Q: What are the starting molecules, and how do they sit together?

A: The target is a cysteine-rich CPCC domain-containing protein from a Magnetococcales bacterium: MQATNNDKPRTHCLVCGFDFGQEVIREDDCPCCGFFMGYFWEDAGLEHIRIGRLHWIEKQKARWDSPAMQPAEWSVDKAWAQVRANVPKKFQ

The binder is a nanobody, numbered sequentially along its chain: QVQLVESGGGLVQPRGSLRLSCAASGFDEDVLLLSWYRQAPGKEREMVSTIVFITGSTNYSDSVKGRFTISRDNAKNTVYLHMNSLKPEDTAVYYCNAFTFRGEPWGQGTQVTVSS

Co-folded model of the target and the binder:
């Protein structure tokens, strides 16, 4: 029996770095940036992911799509910190 | 739901000019990027031009560089394709396509015919 798949499950939004706390699936919407994971997946490519992130931070000021889940003292600086901490470097 | 409506197509002589419009409505979502595509009979749909909304950055296929210009009017929520120096090979149905937070809608297309 060969059961190995060495790919790690993705648990974070590639746009904003939000931690879903479980494996992300394409049907998920990110409660932080609001983006549909089915379109903001690895196969969307780096340019589309960066365009989405730039729009979220610059135009929407990093506001959460689900305001009830937004941390206290949230800011654009904290949004960038989340991206840097949680998004794989090749998608930053 | 974002809906896209193209207009401005028509019959034009070679070396002529046209301006296509892509009007977006139903914006509950922000458009991130808008593109013009075209499809000639019997051929696959091909990218013509792209504009990134937040930066204003533009890109063009090699076949239209120097002849076509994409631009945006933020006040009217409309993107234009200014087509100059038209050739018979530019004859096609032109479609606009938007990349948004939650979808990638297409317009129904507008016919451009450059008489030979």
């Amino acid at each position: 029996m060969q059961a190995t798949n060495n790919d790690k499950p993705r648990t974070h939004c590639l746009v904003c770095g939000f931690d879903f706390g479980q494996e992300v699936i394409r049907e998920d919407d990110c409660p932080c940036c609001g983006f549909f994971m089915g379109y903001f997946w690895e196969d969307a490519g780096l340019e589309h992911i960066r365009i989405g992130r730039l729009h979220w931070i610059e135009k929407q000021k990093a506001r959460w799509d689900s305001p009830a889940m937004q941390p206290a003292e949230w800011s654009v600086d904290k949004a960038w910190a989340q991206v840097r901490a949680n998004v794989p470097k090749k998608f930053q | 739901q974002v809906q896209l409506v193209e207009s401005g197509g028509g019959l034009v002589q070679p070396r002529g000019s046209l301006r296509l419009s892509c009007a977006a409505s139903g914006f509950d979502e922000d458009v991130l990027l808008l593109s013009w595509y075209r499809q000639a009979p019997g051929k696959e749909r091909e990218m013509v031009s792209t504009i990134v909304f937040i930066t204003g950055s533009t890109n063009y296929s090699d076949s239209v560089k120097g002849r076509f210009t994409i631009s945006r009017d933020n006040a009217k929520n409309t993107v234009y394709l200014h087509m100059n120096s038209l050739k018979p090979e530019d004859t096609a149905v032109y479609y606009c396509n938007a990349f948004t937070f939650r979808g990638e809608p297409w317009g129904q297309g507008t016919q451009v015919t450059v008489s030979s």

The structures and binding effects here may be plausible, but all are computed, not measured. The binder's CDR1 lies against target His55 and Phe40, and CDR2 meets the helix carrying target Ile51, Leu54, Glu58 and Lys59. CDR3 reaches target Phe40, His48 and the loop from Gly34 to Phe36.

Q: Binder Arg102, in CDR3, forms a salt bridge with target Asp65, hydrogen-bonds to the Gly34 backbone and rests against Phe36. What is the predicted effect of R102W?

A: Negative. The candidate has no reliable pose, perhaps because tryptophan is bulky and cannot replace the charge pairing.

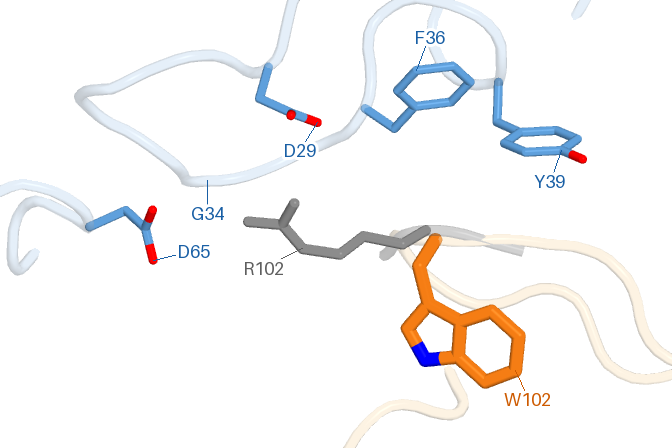
R102W near target Gly34, Phe36 and Asp65, with the old side chain gray, the new one orange and target residues blue. These views use one predicted model apiece and draw its polar contacts as dashes; the text goes by what most predictions agree on, which may be fewer bonds.

Q: Binder Leu32, in CDR1, touches target Phe40 and His55. Would L32F mature affinity?

A: No, predicted affinity erodes sharply, and the binder's placement becomes uncertain. An aromatic ring may be too large for this spot.

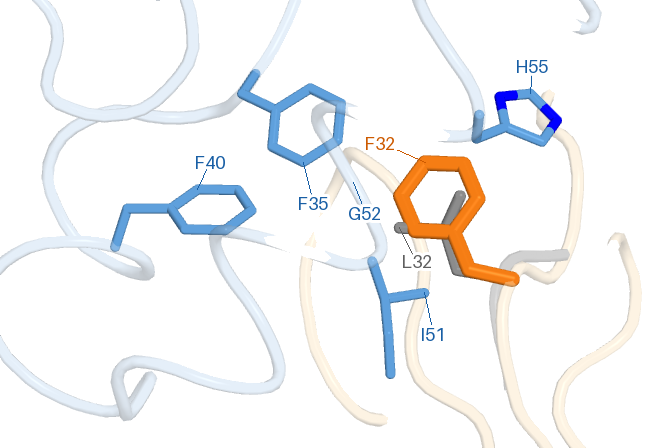
L32F beside target Phe35, Phe40 and His55.

Q: Would R102K, replacing the arginine paired with target Asp65, bind less well than the starting design?

A: No, about as well in the predictions. Lysine keeps the hydrogen bond to target Gly34 and pairs with target Asp29 instead, so either positive side chain seems suitable. Arginine stays.

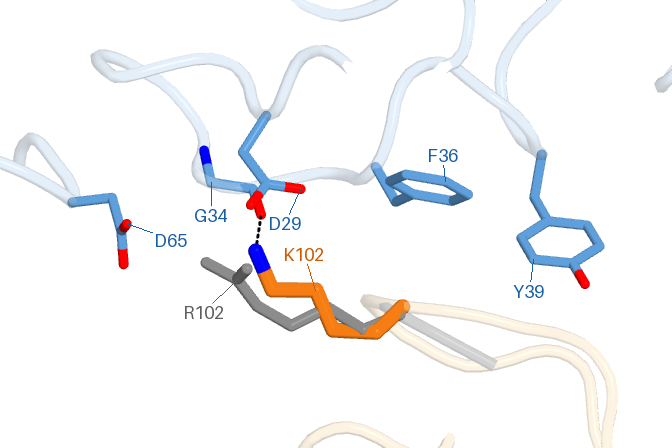
R102K near target Asp29, Gly34 and Asp65.

Q: What is the verdict on R102I, at that same salt-bridging position?

A: Unfavorable, with weaker predicted binding. Isoleucine only grazes target Phe36 and Tyr39, and the missing charge and hydrogen bond probably account for the drop.

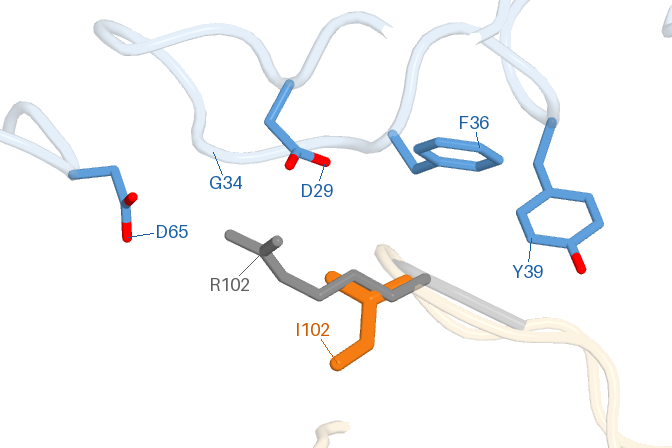
R102I near target Phe36, Tyr39 and Asp65.

Q: Binder Leu32 touches target Phe40 and His55, while CDR3's Phe99 meets target Phe40 and His48. Do L32I and F99Y together reduce affinity?

A: Yes, predicted affinity falls steeply. No dependable pose emerges, and the blame cannot be divided between the reshaped side chain and the added hydroxyl.

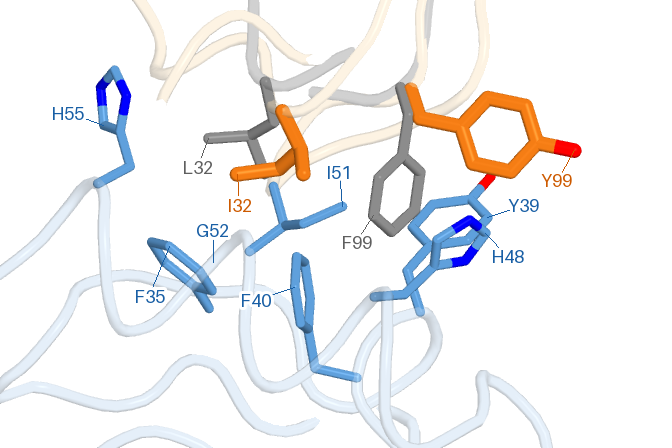
L32I and F99Y laid onto the earlier pose, near target Phe40, His48 and His55.

Q: Binder Glu29, in CDR1, has no lasting target contact, and Leu32 still lies against target Phe40 and His55. Do E29D and L32V help or harm?

A: They help predicted binding, and this candidate becomes the current lead. Binder Asp29 touches target Lys59 and hydrogen-bonds through its backbone to His55 and Gln60. Val32 nestles among target Phe35, Ile51, Gly52 and His55. Binder Phe99 also gains target Phe35 and Tyr39, and Phe101 gains Cys33. Shorter side chains may let the loop settle closer, though neither mutation can be credited alone.

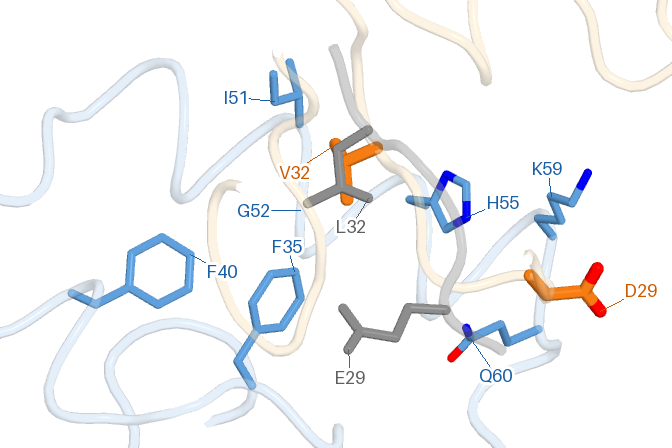
E29D and L32V near target Phe35, Ile51, His55, Lys59 and Gln60.

Q: Binder Phe101, in CDR3, contacts target Cys33, Gly34, Phe35, His55, Trp56 and Gln60, and bonds backbone to backbone with Phe36. What effect is expected from F101K?

A: A positive one, so it joins the current lead. Lysine keeps the backbone link and adds hydrogen bonds to target Gln60 and the Cys33 backbone. These apparently outweigh its lost contact with target His55 and Trp56, and binder Phe99's separation from target Phe40.

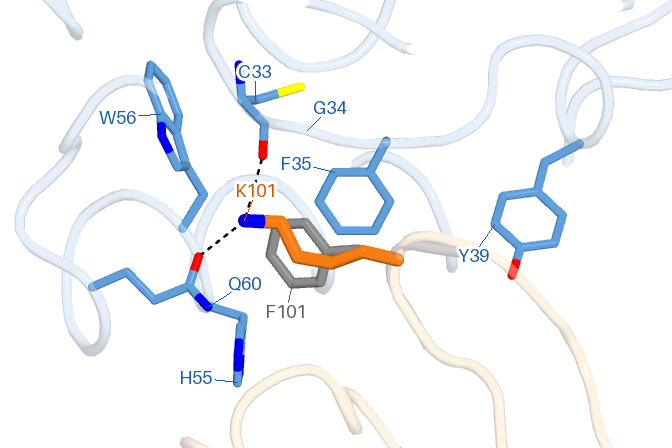
F101K among target Cys33, Phe35, Trp56 and Gln60.

Q: Binder Asp29 now forms a salt bridge with target Lys59 and a hydrogen bond to Gln60, besides its backbone bonds. Is D29N affinity-maturing?

A: No, it erodes predicted affinity. Asparagine retains only the backbone bonds, suggesting that the negative charge matters. Binder Leu33 also loses touch with target Ile51, and binder Thr100 with target Tyr39.

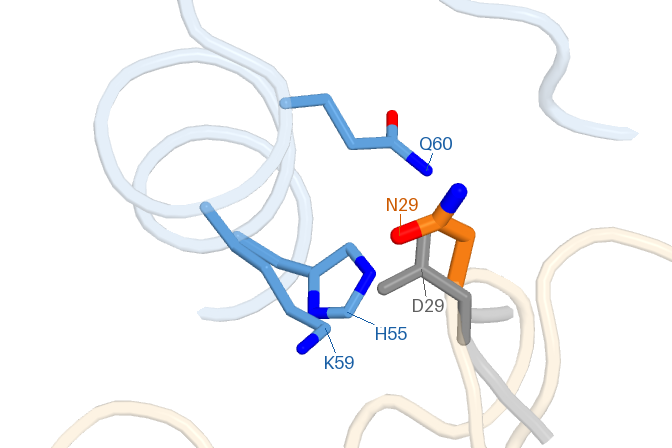
D29N near target His55, Lys59 and Gln60.

Q: Binder Ile54, in CDR2, leans on target Leu54, His55, Glu58 and Lys59. Would I54V bind less well than the current lead?

A: No, it is predicted to bind better and is carried forward. Valine touches just target Leu54 and His55, while binder Arg102 gains close contact with target Gly34. The smaller side chain may fit the helix more comfortably.

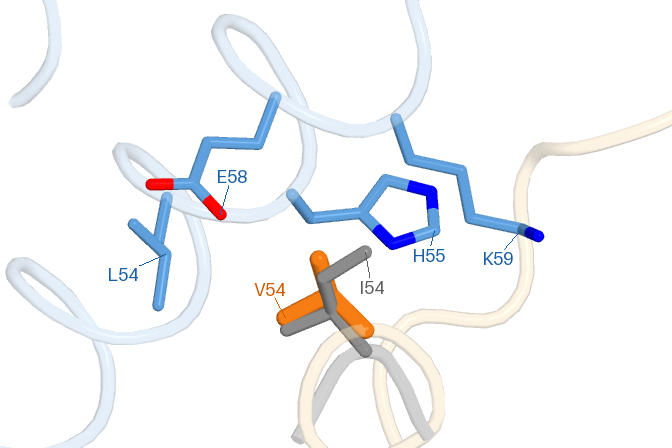
I54V against target Leu54, His55, Glu58 and Lys59.

Q: Binder Val31, in CDR1, only brushes target His55. What is the verdict on V31I?

A: Unfavorable, as modelled binding weakens. Isoleucine is equally peripheral, and binder Arg102 loses its snug fit against target Gly34. The local contacts do not explain this result.

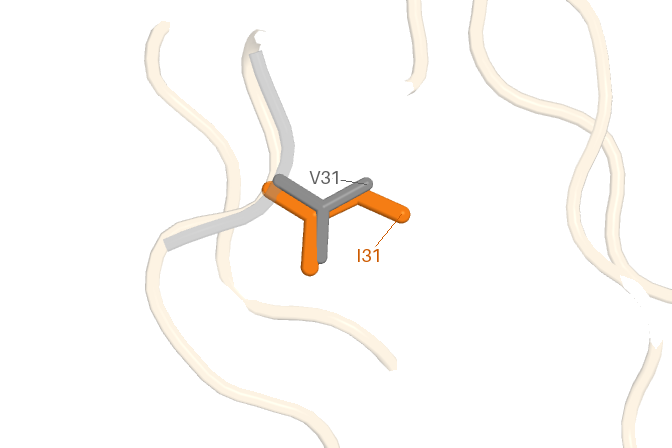
V31I, with no target residue close enough to be drawn.

Q: Binder Val54 touches target Leu54 and His55, and Arg102 now engages target Asp29, Asp65 and Gly34. Do V54I and R102M reduce affinity?

A: Yes, greatly, according to the predictions. Isoleucine contacts target Leu54 and Lys59, while methionine merely touches target Asp29, without salt bridges or the hydrogen bond. Both mutations probably contribute, since one undoes a gain and the other removes a charge.

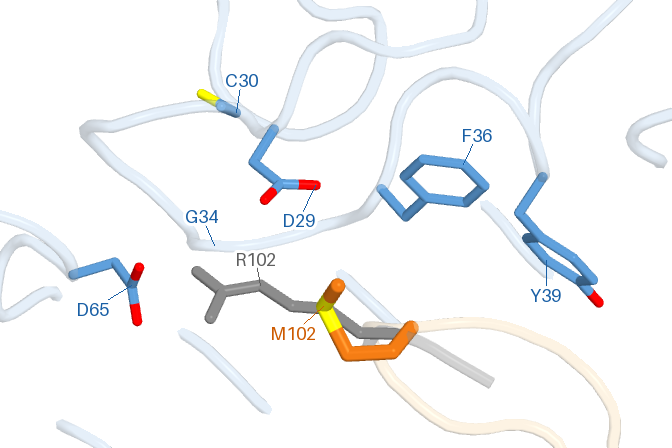
R102M near target Asp29, Gly34 and Asp65.

Q: Binder Thr100, in CDR3, hydrogen-bonds through its backbone to target Tyr39. Does T100P help or harm when combined with V54L, at the contact with target Leu54 and His55?

A: The pair badly harms predicted binding. The binder adopts a different pose, with proline against target His55 and Gln60 and the new leucine lacking any stable contact. Proline restricts the backbone and has no amide hydrogen, which could disrupt CDR3, but its share is not isolated.

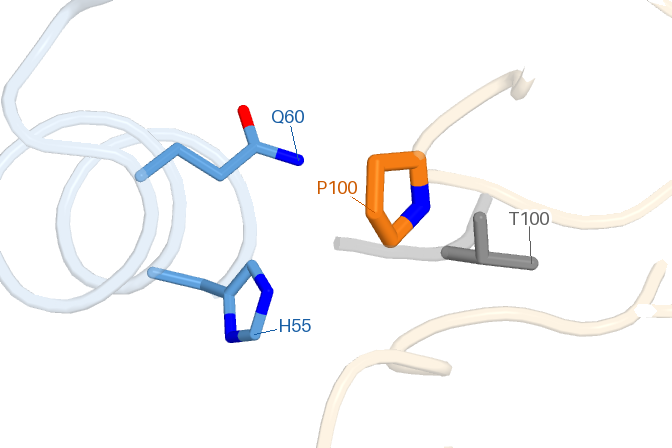
T100P near target His55 and Gln60, with the old binder laid onto the new pose.

Q: What is the effect of V54Y alone, replacing the valine beside target Leu54 and His55?

A: Negative for predicted binding. Tyrosine moves toward target Glu58 and Lys59, hydrogen-bonding to the glutamate. Binder Glu104 gains a backbone bond to target Tyr39, but Arg102 loses its salt bridge with target Asp29. The extra bulk may nudge the binder out of position.

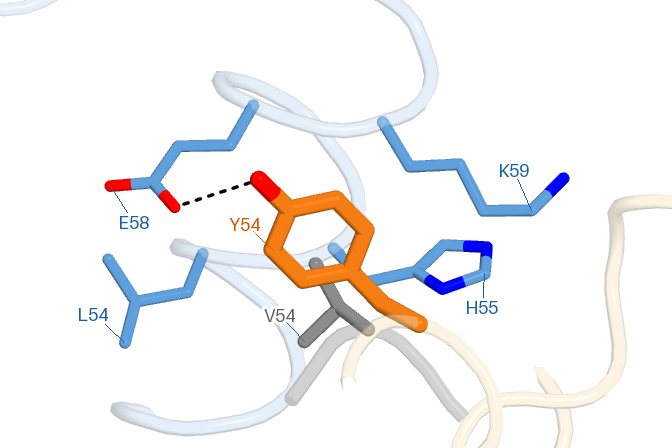
V54Y beside target Leu54, His55, Glu58 and Lys59.

Q: Binder Lys101 lies along target Gly34 and Phe35, hydrogen-bonding to Cys33, Phe36 and Gln60. Would K101R mature affinity?

A: No, computed affinity declines. Arginine adds a salt bridge with target Asp65 but loses the Cys33 bond, and binder Arg102 loosens against target Gly34. Lysine's compact tip seems to matter as well as its charge.

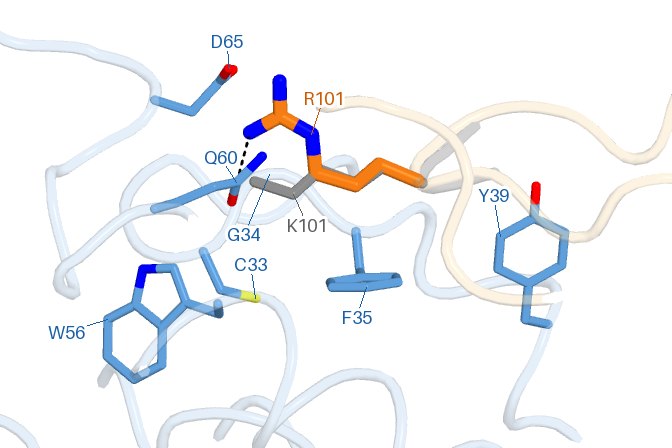
K101R near target Cys33, Gln60 and Asp65.

Q: Binder Glu104, in CDR3, rests against target Tyr39. Would E104A bind less well?

A: Yes, less well in the predictions. Alanine still touches the tyrosine, but binder Thr100 and Gly103 lose their backbone bonds to it. Arg102 also loosens against target Gly34, although Phe99 regains target Phe40. Glutamate may help hold the loop in shape.

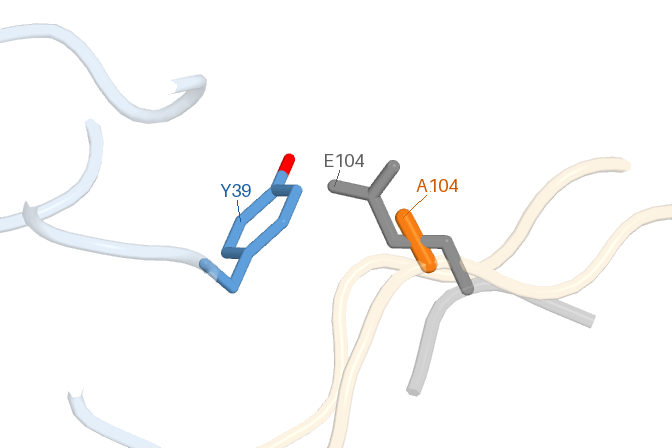
E104A beside target Tyr39.

Q: What is the verdict on T100V, where the binder's backbone bonds to target Tyr39?

A: Unfavorable, with weaker binding expected. Valine makes no persistent target contact, and binder Arg102 again loosens against target Gly34. Since the two side chains are similar in shape, threonine's hydroxyl may be supporting the loop.

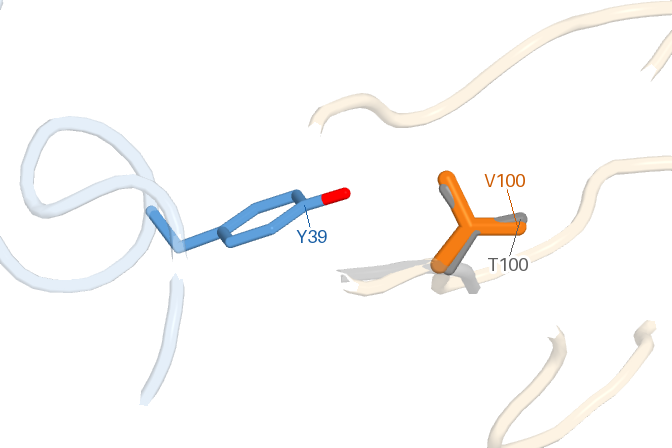
T100V near target Tyr39.

Q: Binder Asp30, in CDR1, only skims target Gln60 in the current lead. Does D30S reduce affinity?

A: Yes, predicted affinity drops. Serine lightly touches target His55 and Gln60, and binder Arg102 sits less closely against target Gly34. Such faint contacts offer no clear explanation.

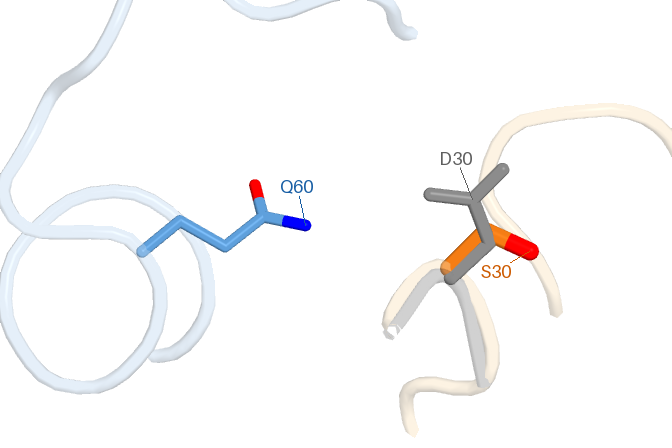
D30S near target Gln60.

Q: Which design is best overall?

A: The one carrying E29D, L32V, I54V and F101K, which has a confidently modelled interface and is predicted to bind far better than the start: QVQLVESGGGLVQPRGSLRLSCAASGFDDDVVLLSWYRQAPGKEREMVSTIVFVTGSTNYSDSVKGRFTISRDNAKNTVYLHMNSLKPEDTAVYYCNAFTKRGEPWGQGTQVTVSS

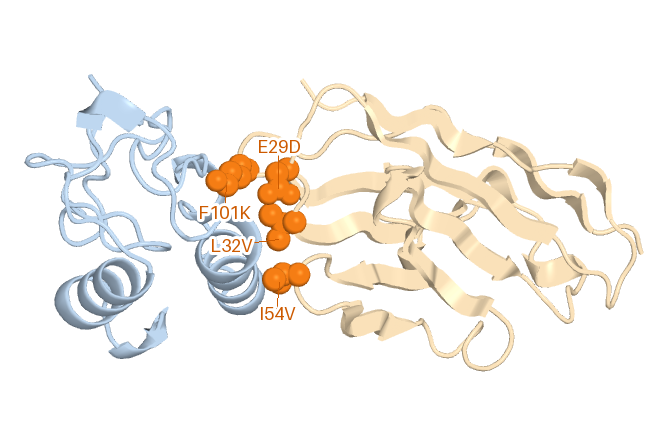
The final complex, with the target pale blue, the binder pale orange and the side chains that differ from the start as orange spheres.

Q: What does this target want from a binder?

A: Along the target helix carrying Ile51, Leu54 and His55, the predictions favor compact hydrophobic side chains, with valine at binder positions 32, 52 and 54. They prefer aspartate to asparagine at binder position 29, although its salt bridge with target Lys59 is absent from the final model.

In CDR3, they favor Lys101 for hydrogen bonds to target Cys33 and Gln60, and a positive side chain at 102 for the target's Asp29 and Asp65. Binder Phe99 supplies aromatic contact with target Phe35, Tyr39 and His48, while Thr100 and Glu104 appear to keep the loop against Tyr39.

The predictions argue against aromatic bulk at binder positions 32 and 54, hydrophobic replacements at 102 and arginine at 101. Even modest mutations of binder Asp30 and Val31, at the edge of the interface, carry a predicted cost.